# Reading the interface between a minibinder and a phosphoesterase

The binder covers a patch of loops and strands on a phosphoesterase from Campylobacterales. This surface mixes aromatic and aliphatic side chains with acidic groups and exposed backbone. The binder, 75 residues long, meets it with two helices and nearby loops.

Target sequence: MKIGILSDSHLKSDYTKEVIDFLKEINSEYLVHAGDLCIEKNLQLLEESKLKYVSVFGNNDRNLLQLSSKYNIKQEPYYFQIKDTKFKLMHLPYYLTPDSDVVIFGHTHMFEQDYKNKTLFVNPGEVCAREKPFIECVQLEIKENEYIISRYFKKINEKNFKKEEYIYER

Starting binder sequence: QRLFVTGINQRYAEKLLAKIEYYREQGDDEEADEYEQDYQEHLRRVQERVRQGLIDPDDVEWFEDENGRLRFRAR

Here is the predicted structure of the unmutated complex.
């Protein structure tokens, strides 16, 4: 099972589309957006992908509150399950308790991954390339006995994503 | 687990401080002030999570730096 994870799109809808198209090209079955979509266009891009998706409001998404009836965007913490794997989706890093199999968060614009006591933590970094000149996302592959976390990143003016991979035994 | 969460919050605090310093040195006081507001909010949120028992107070060391700024580090 392959899950595309992105966060902190802000006003960069072109970068967001590029990331979504890339995650789709590498056979992601689900999209997870960890917040700070900031504009409706980024929610439209999630819908237009035709993938199942979930997102949460970030601290810069107050203007999107009325759109929760139109798009799959939830208030954090948001708990969901895909097959037998339990997820917690946050934006802010203030409630990252290990109460799920996978905890996804955003906000810091910093890629993070760690696997401790059967809980995987992931921050996909930033789409908007505000803090660093890199467009970033993650693909999480969940196998029977493994988590494979692939960080994808590229400079704004480059065509191809580079890959860093982390593998944990479940 | 709690040490990992405290470490995330420390790294973010350190990023915000570096941003404040960078923009102060560039003469962009408006941008530096925005990061200062983010830093103070971040400290308030960490303190709140400590009070709620979501961050163990023994995992967090509070201190003042040479400029009188309140900071913390993961213990």
């Amino acid at each position: 099972m392959k899950i595309g994870i992105l966060s902190d799109s802000h006003l960069k809808s072109d970068y967001t589309k590029e990331v979504i198209d890339f995650l789709k090209e590498i056979n992601s079955e689900y999209l997870v957006h960890a917040g700070d979509l900031c504009i409706e266009k980024n929610l439209q891009l999630l819908e237009e992908s035709k993938l199942k998706y979930v997102s949460v409001f970030g601290n810069n998404d107050r203007n999107l509150l009325q759109l929760s009836s139109k798009y799959n965007i939830k208030q954090e913490p948001y708990y969901f399950q895909i097959k037998d794997t339990k997820f917690k989706l946050m934006h802010l890093p203030y409630y990252l308790t290990p109460d799920s199999d996978v905890v996804i968060f955003g906000h810091t614009h910093m890629f993070e991954q760690d696997y401790k006591n059967k809980t995987l933590f992931v921050n996909p970094g930033e789409v908007c390339a505000r803090e660093k000149p890199f467009i970033e996302c993650v693909q999480l592959e969940i196998k029977e006995n493994e988590y494979i976390i692939s960080r994808y990143f590229k400079k704004i003016n480059e065509k191809n994503f580079k890959k860093e991979e982390y593998i944990y035994e479940r | 687990q709690r040490l990992f969460v405290t470490g995330i919050n420390q790294r973010y605090a350190e990023k915000l401080l570096a941003k404040i310093e960078y923009y102060r040195e560039q003469g962009d006081d408006e941008e530096a002030d925005e990061y200062e507001q983010d830093y103070q909010e971040h400290l308030r949120r960490v303190q709140e999570r400590v009070r709620q028992g979501l961050i163990d107070p023994d995992d967090v060391e509070w201190f003042e730096d040479e400029n009188g700024r309140l900071r913390f580090r993961a213990r």

All structures and outcomes here come from computation, and none has been checked by experiment. Each design mutates the reference, meaning the best binder so far, and is compared with it.

## 1. Y12K

What happens when Y12K puts a lysine in the starting binder's first helix?

Prediction: The modelled interface deteriorates sharply. Y12 lies against target H107 and T108 and hydrogen-bonds to H107, whereas the lysine design cannot be placed reliably. A flexible, charged chain is probably a poor substitute for the ring.

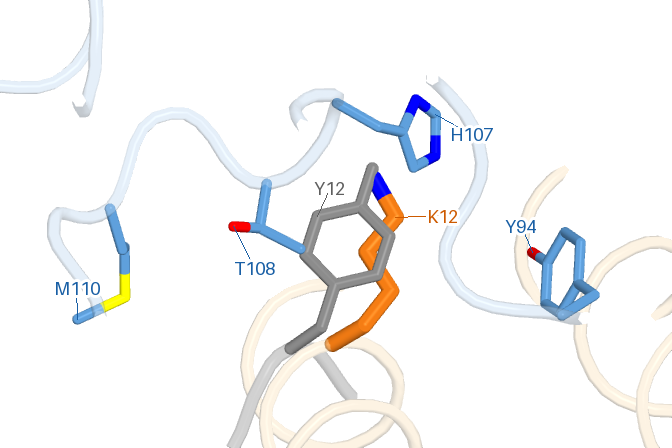
Y12K near target Y94, H107, T108 and M110, with the old side chain gray, the new one orange and target residues blue. Here and below, any dashes link polar atoms that lie close in one sampled model; some don't hold up in repeat predictions, and the text doesn't count them.

## 2. R45Q

How does R45Q, which removes a charge from helix 2, fare?

Prediction: It is computed to be favorable and becomes the reference. Both side chains rest against target Y94, so the local contacts do not explain the gain. Elsewhere, binder Q1 reaches target P98 and binder K19 and Y35 add contacts with target E131, while binder Y12 loses its hydrogen bond.

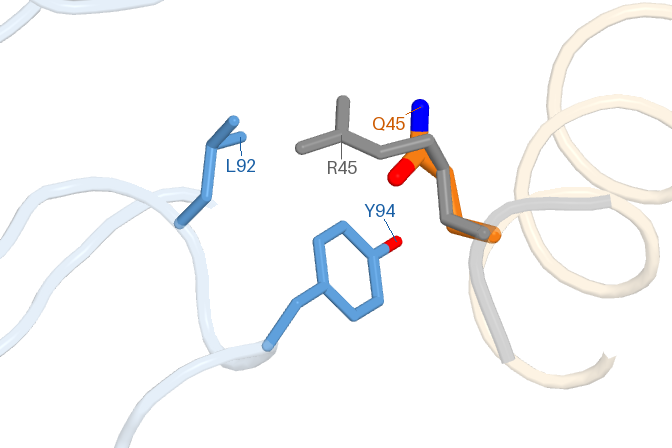
R45Q beside target L92 and Y94.

## 3. G7E/N9D/Y12R/Q45R

What follows when G7E/N9D/Y12R/Q45R adds charges to both helices?

Prediction: The combination is computed to be strongly unfavorable, and no dependable binding mode emerges. In the reference, N9 hydrogen-bonds to the backbone of target P93, N9 and Q45 touch target Y94, and Y12 meets target H107 and T108; G7 has no lasting contact. Losing the tyrosine may contribute, but no mutation is isolated.

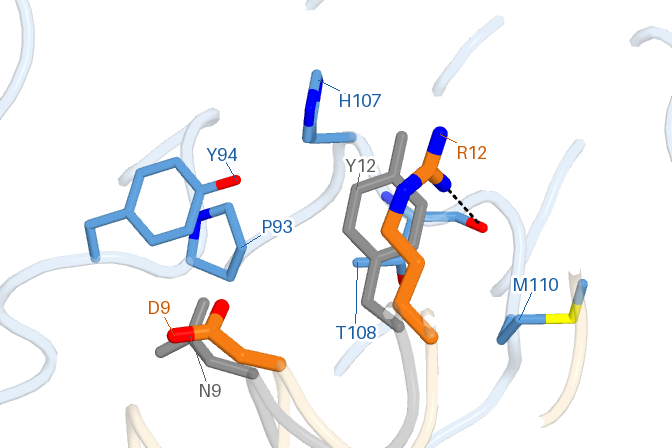
Y12R and N9D with target P93, Y94, H107, T108 and M110.

## 4. L3Y

Does L3Y, in the binder's opening loop, make a difference?

Prediction: The modelled interface is essentially unchanged, and the mutation is not kept. Neither leucine nor tyrosine stays in contact with the target.

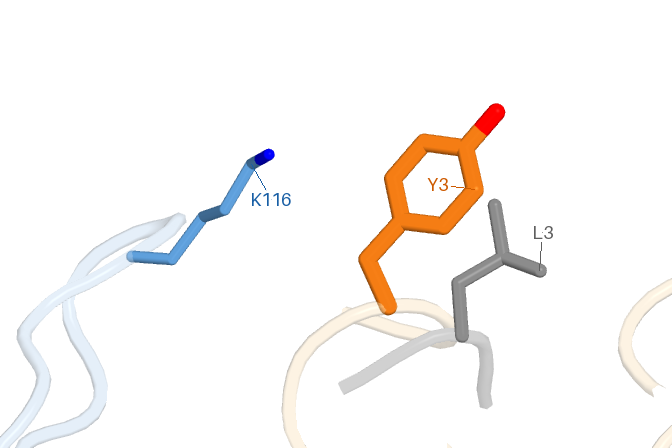
L3Y near target K116.

## 5. Q1H

What does Q1H do at the binder's tip?

Prediction: It is computed to be about neutral, so the reference stands. Q1 touches target P98, K116 and F121 and hydrogen-bonds to the K116 backbone. Histidine keeps none of this, and binder Y35 stops leaning on target E131, suggesting that these contacts matter little.

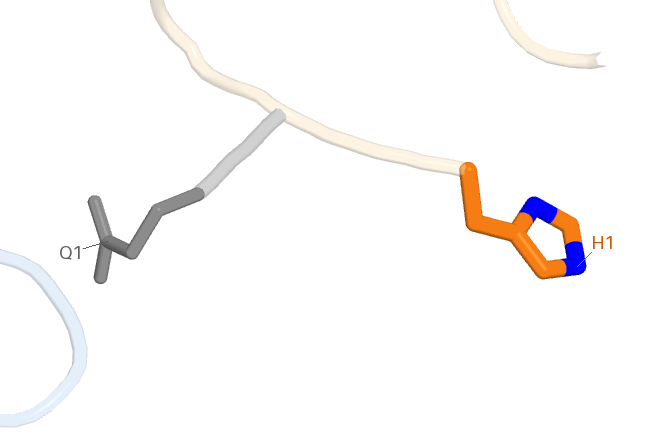
Q1H, with the old binder laid onto the new pose and no target residue near enough to draw.

## 6. F4A/V5N/T6V/R49N

How does the interface respond to F4A/V5N/T6V/R49N?

Prediction: The modelled interface improves, and all four mutations carry forward. Previously, F4 lay against target D114 and F121, and V5 against target L96. Now A4 only grazes the target, while N5 touches F121, hydrogen-bonds to D114 and pairs backbone to backbone with L96. In helix 2, N49 keeps the arginine's contact with target Y94 and adds a hydrogen bond to its backbone. Position 6 still has no steady partner.

Binder I8 also gains target L96 and F121, and binder R11 forms a salt bridge with target D114, although the contacts gained in design 2 disappear. The opening loop may fit better, but no single mutation can take the credit.

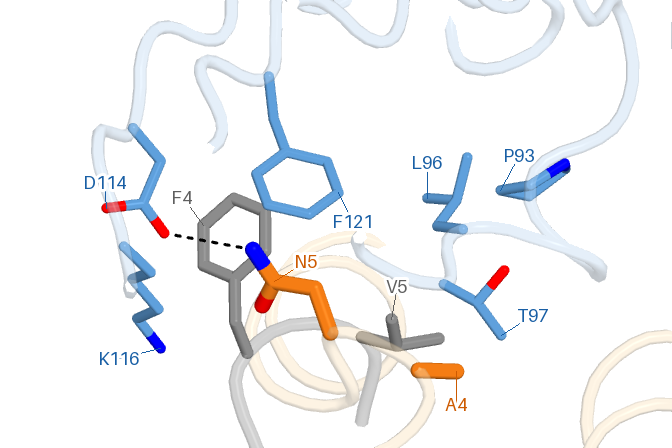
V5N and F4A among target L96, T97, D114 and F121.

## 7. K15G

What if K15G removes a side chain from helix 1?

Prediction: This is computed to be unfavorable, and lysine stays. K15 hydrogen-bonds to the backbone of target T108, lies along target M110 and forms a salt bridge with target E131. Glycine does none of this and may also loosen the helix. Binder K19 picks up E131, apparently without fully compensating.

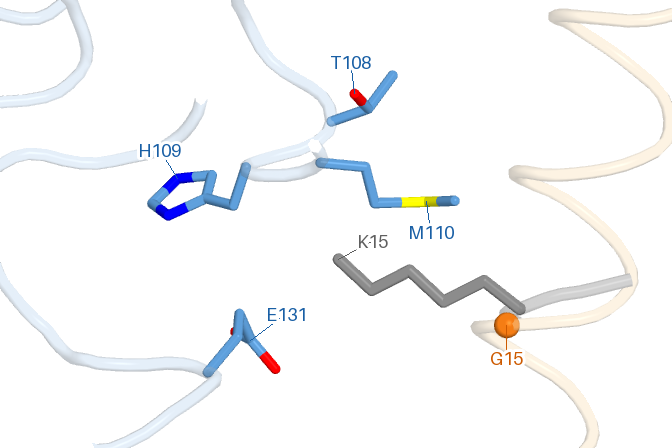
K15G facing target T108, H109, M110 and E131.

## 8. L3Y

How does L3Y fare on the current reference?

Prediction: This time the modelled interface improves, making this the new reference. Either residue only brushes target T97 and P98, and binder N49 stops resting against target Y94, so the contacts leave the gain unexplained. Comparison with design 4 suggests that a mutation's effect depends on the surrounding sequence.

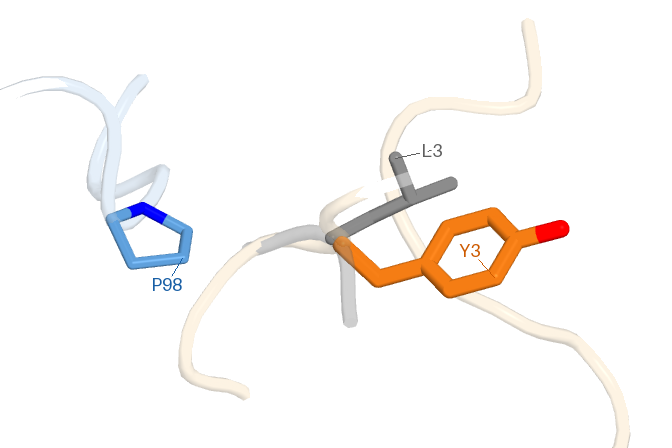
L3Y near target P98.

## 9. Y3H/A4I/R11Y/L54V

What comes of Y3H/A4I/R11Y/L54V, spread over the loops and helix 1?

Prediction: The set is computed to be highly unfavorable, with no trustworthy placement on the target. In the reference, Y3 skims the surface, A4 meets target T97, L54 meets target Y95 and T97, and R11 forms salt bridges with target E112 and D114. Losing that positive charge is a plausible cause, though the other mutations may share the blame.

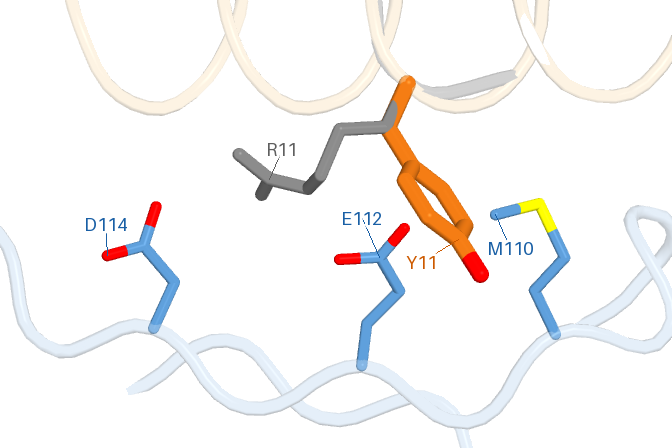
R11Y laid onto the earlier pose, with target M110, E112 and D114.

## 10. K15W/Q45V/N49V/L54I

Does the more hydrophobic face of K15W/Q45V/N49V/L54I help or hurt?

Prediction: The modelled interface deteriorates greatly. W15 still touches target M110 and E131 but lacks the lysine's hydrogen bond and salt bridge. V45 stays against target Y94, V49 loses the hydrogen bond to its backbone, and I54 keeps target Y95 but not T97. Binder R11 also parts from target D114. The lost polar pairings together may account for the decline.

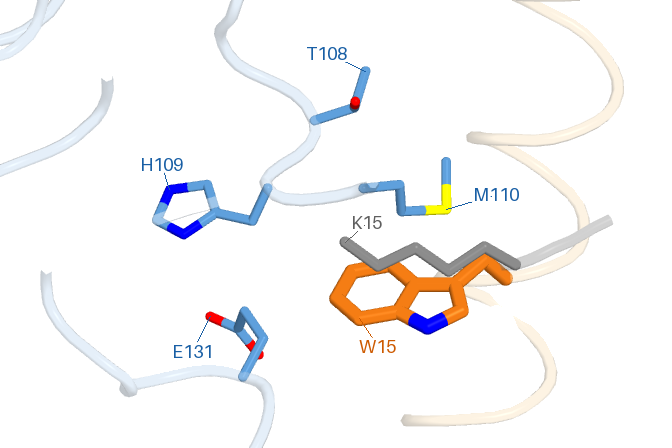
K15W beside target T108, H109, M110 and E131.

## 11. R2K

Does it matter when R2K trades one positive residue for another?

Prediction: The modelled interface holds roughly level, and arginine is retained. Lysine preserves the contact with target P98 but drops the hydrogen bond to the backbone of target N117, which therefore seems dispensable.

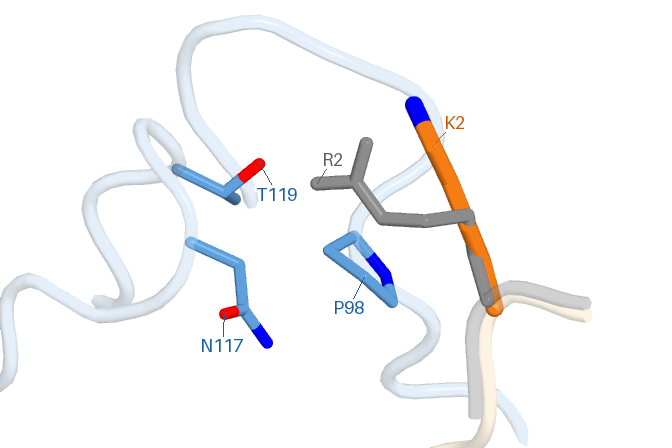
R2K with target P98, N117 and T119.

## 12. Y12Q

What happens when Y12Q replaces the ring with a neutral amide?

Prediction: The exchange is computed to be strongly unfavorable. Q12 reaches target T108 but no longer H107, and binder Y35 loses its hydrogen bond to target E131. Since neutral glutamine and charged lysine both fare badly, the missing ring is the likelier explanation than charge alone.

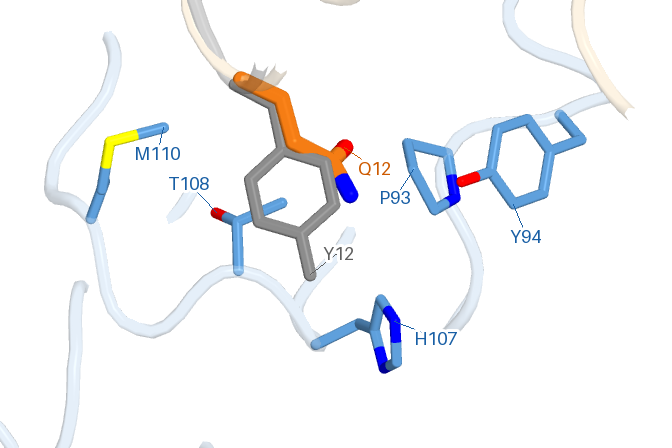
Y12Q among target Y94, H107, T108 and M110.

## 13. I8E

How does helix 1 take the acidic mutation I8E?

Prediction: The modelled interface deteriorates severely. I8 nestles among target L96, F105 and F121, while the glutamate design finds no convincing bound arrangement. Burying a charge among these nonpolar groups is probably costly.

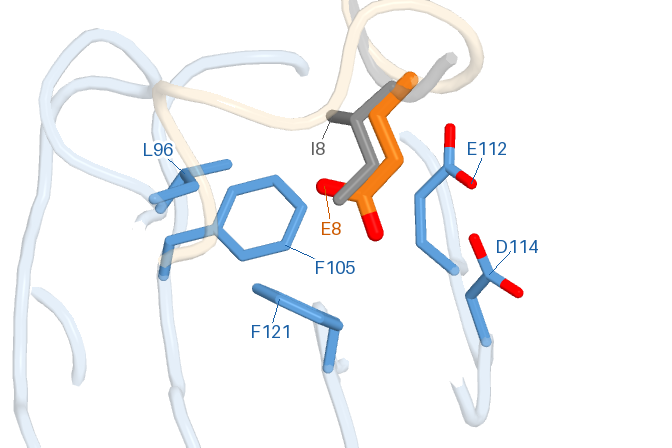
I8E laid onto the earlier pose, with target L96, F105, E112, D114 and F121.

## 14. R11K

What is the effect of R11K, which conserves the charge?

Prediction: It is computed to be very unfavorable. Lysine keeps the salt bridge to target E112 but not the one to target D114, and binder Y35 loses its hydrogen bond. Arginine's longer reach and broad guanidinium group probably let it span these acids.

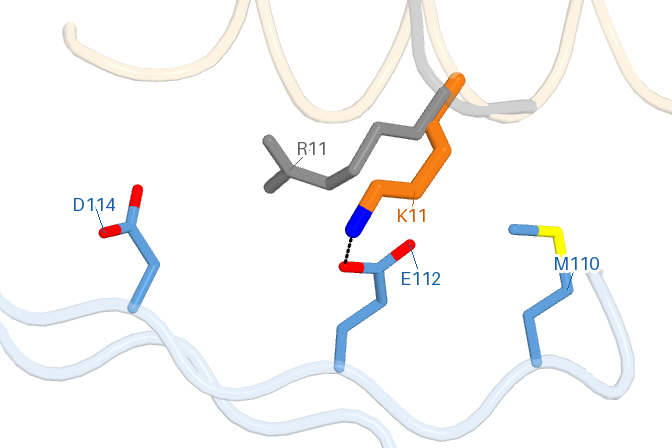
R11K facing target M110, E112 and D114.

## 15. N49W

What does N49W bring to helix 2?

Prediction: The modelled interface deteriorates markedly. Tryptophan leans on target Y94 instead of hydrogen-bonding to its backbone. Binder H42 and Y35 lose their hydrogen bonds, and binder R11 its bridge to target D114, hinting that the bulky ring shifts how the binder sits.

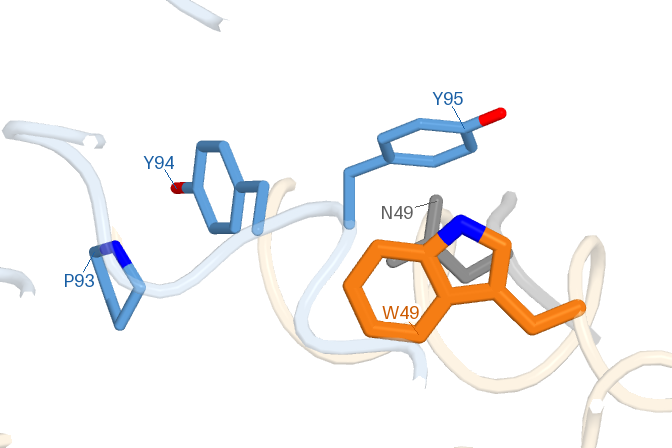
N49W beside target P93, Y94 and Y95.

## 16. H42F

How does H42F, a swap of rings in helix 2, turn out?

Prediction: The swap is computed to be highly unfavorable. Phenylalanine still lies against target Y94 but cannot hydrogen-bond to it as histidine does, which may be the central loss. Binder Y12 regains its bond to target H107, but the R11 bridge to target D114 and the Y35 bond to target E131 vanish.

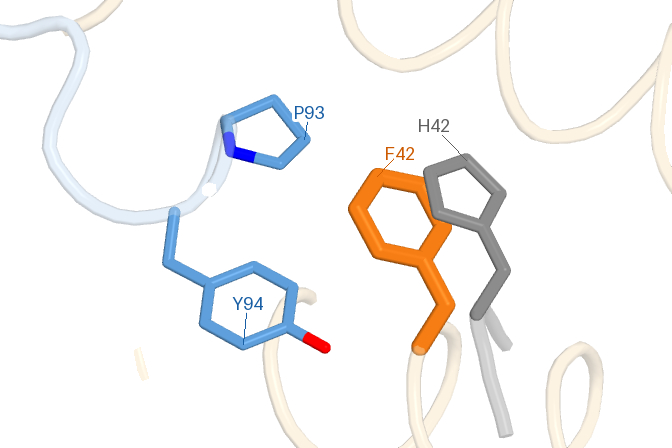
H42F near target P93 and Y94.

## 17. I8N

What if I8N introduces an uncharged polar side chain of similar size?

Prediction: The modelled interface deteriorates steeply, and the binder has no reliable position. As with glutamate, a polar group replaces the isoleucine facing target L96, F105 and F121, suggesting that this patch needs a hydrophobic partner.

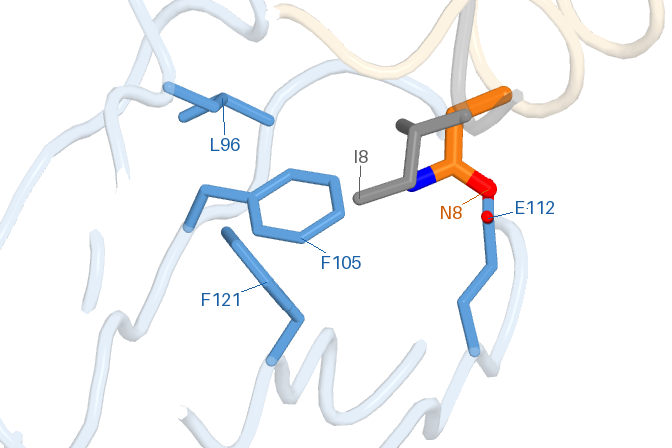
I8N with target L96, F105, E112 and F121.

## What the target wants from a binder

Design 8, carrying L3Y/F4A/V5N/T6V/R45Q/R49N, is the best overall. It ranks far above the start, and its interface is predicted with confidence.

Final binder sequence: QRYANVGINQRYAEKLLAKIEYYREQGDDEEADEYEQDYQEHLRQVQENVRQGLIDPDDVEWFEDENGRLRFRAR

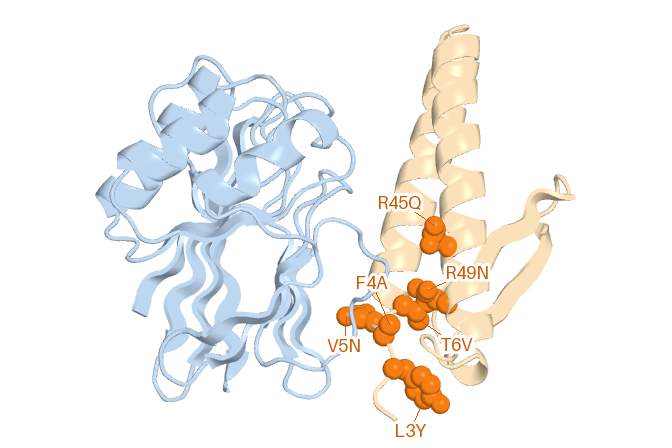
The final complex, with the target pale blue, the binder pale orange and side chains that differ from the start as orange spheres.

On helix 1, the predictions favor hydrophobic I8 against target L96, F105 and F121, R11 spanning target E112 and D114, aromatic Y12 against target H107 and T108, and K15 linking target T108 and E131. On helix 2, they favor hydrogen-bonding residues, H42 and N49, around target Y94. The preferred opening loop has a small A4 and an N5 bonded to target L96 and D114, though that support comes from a combined change.

Binder positions 1 and 2 appear tolerant. The predictions argue against polar residues at position 8, lysine at 11, losing the ring at 12, glycine at 15, and trading the hydrogen bonds at 42 and 49 for hydrophobic contact.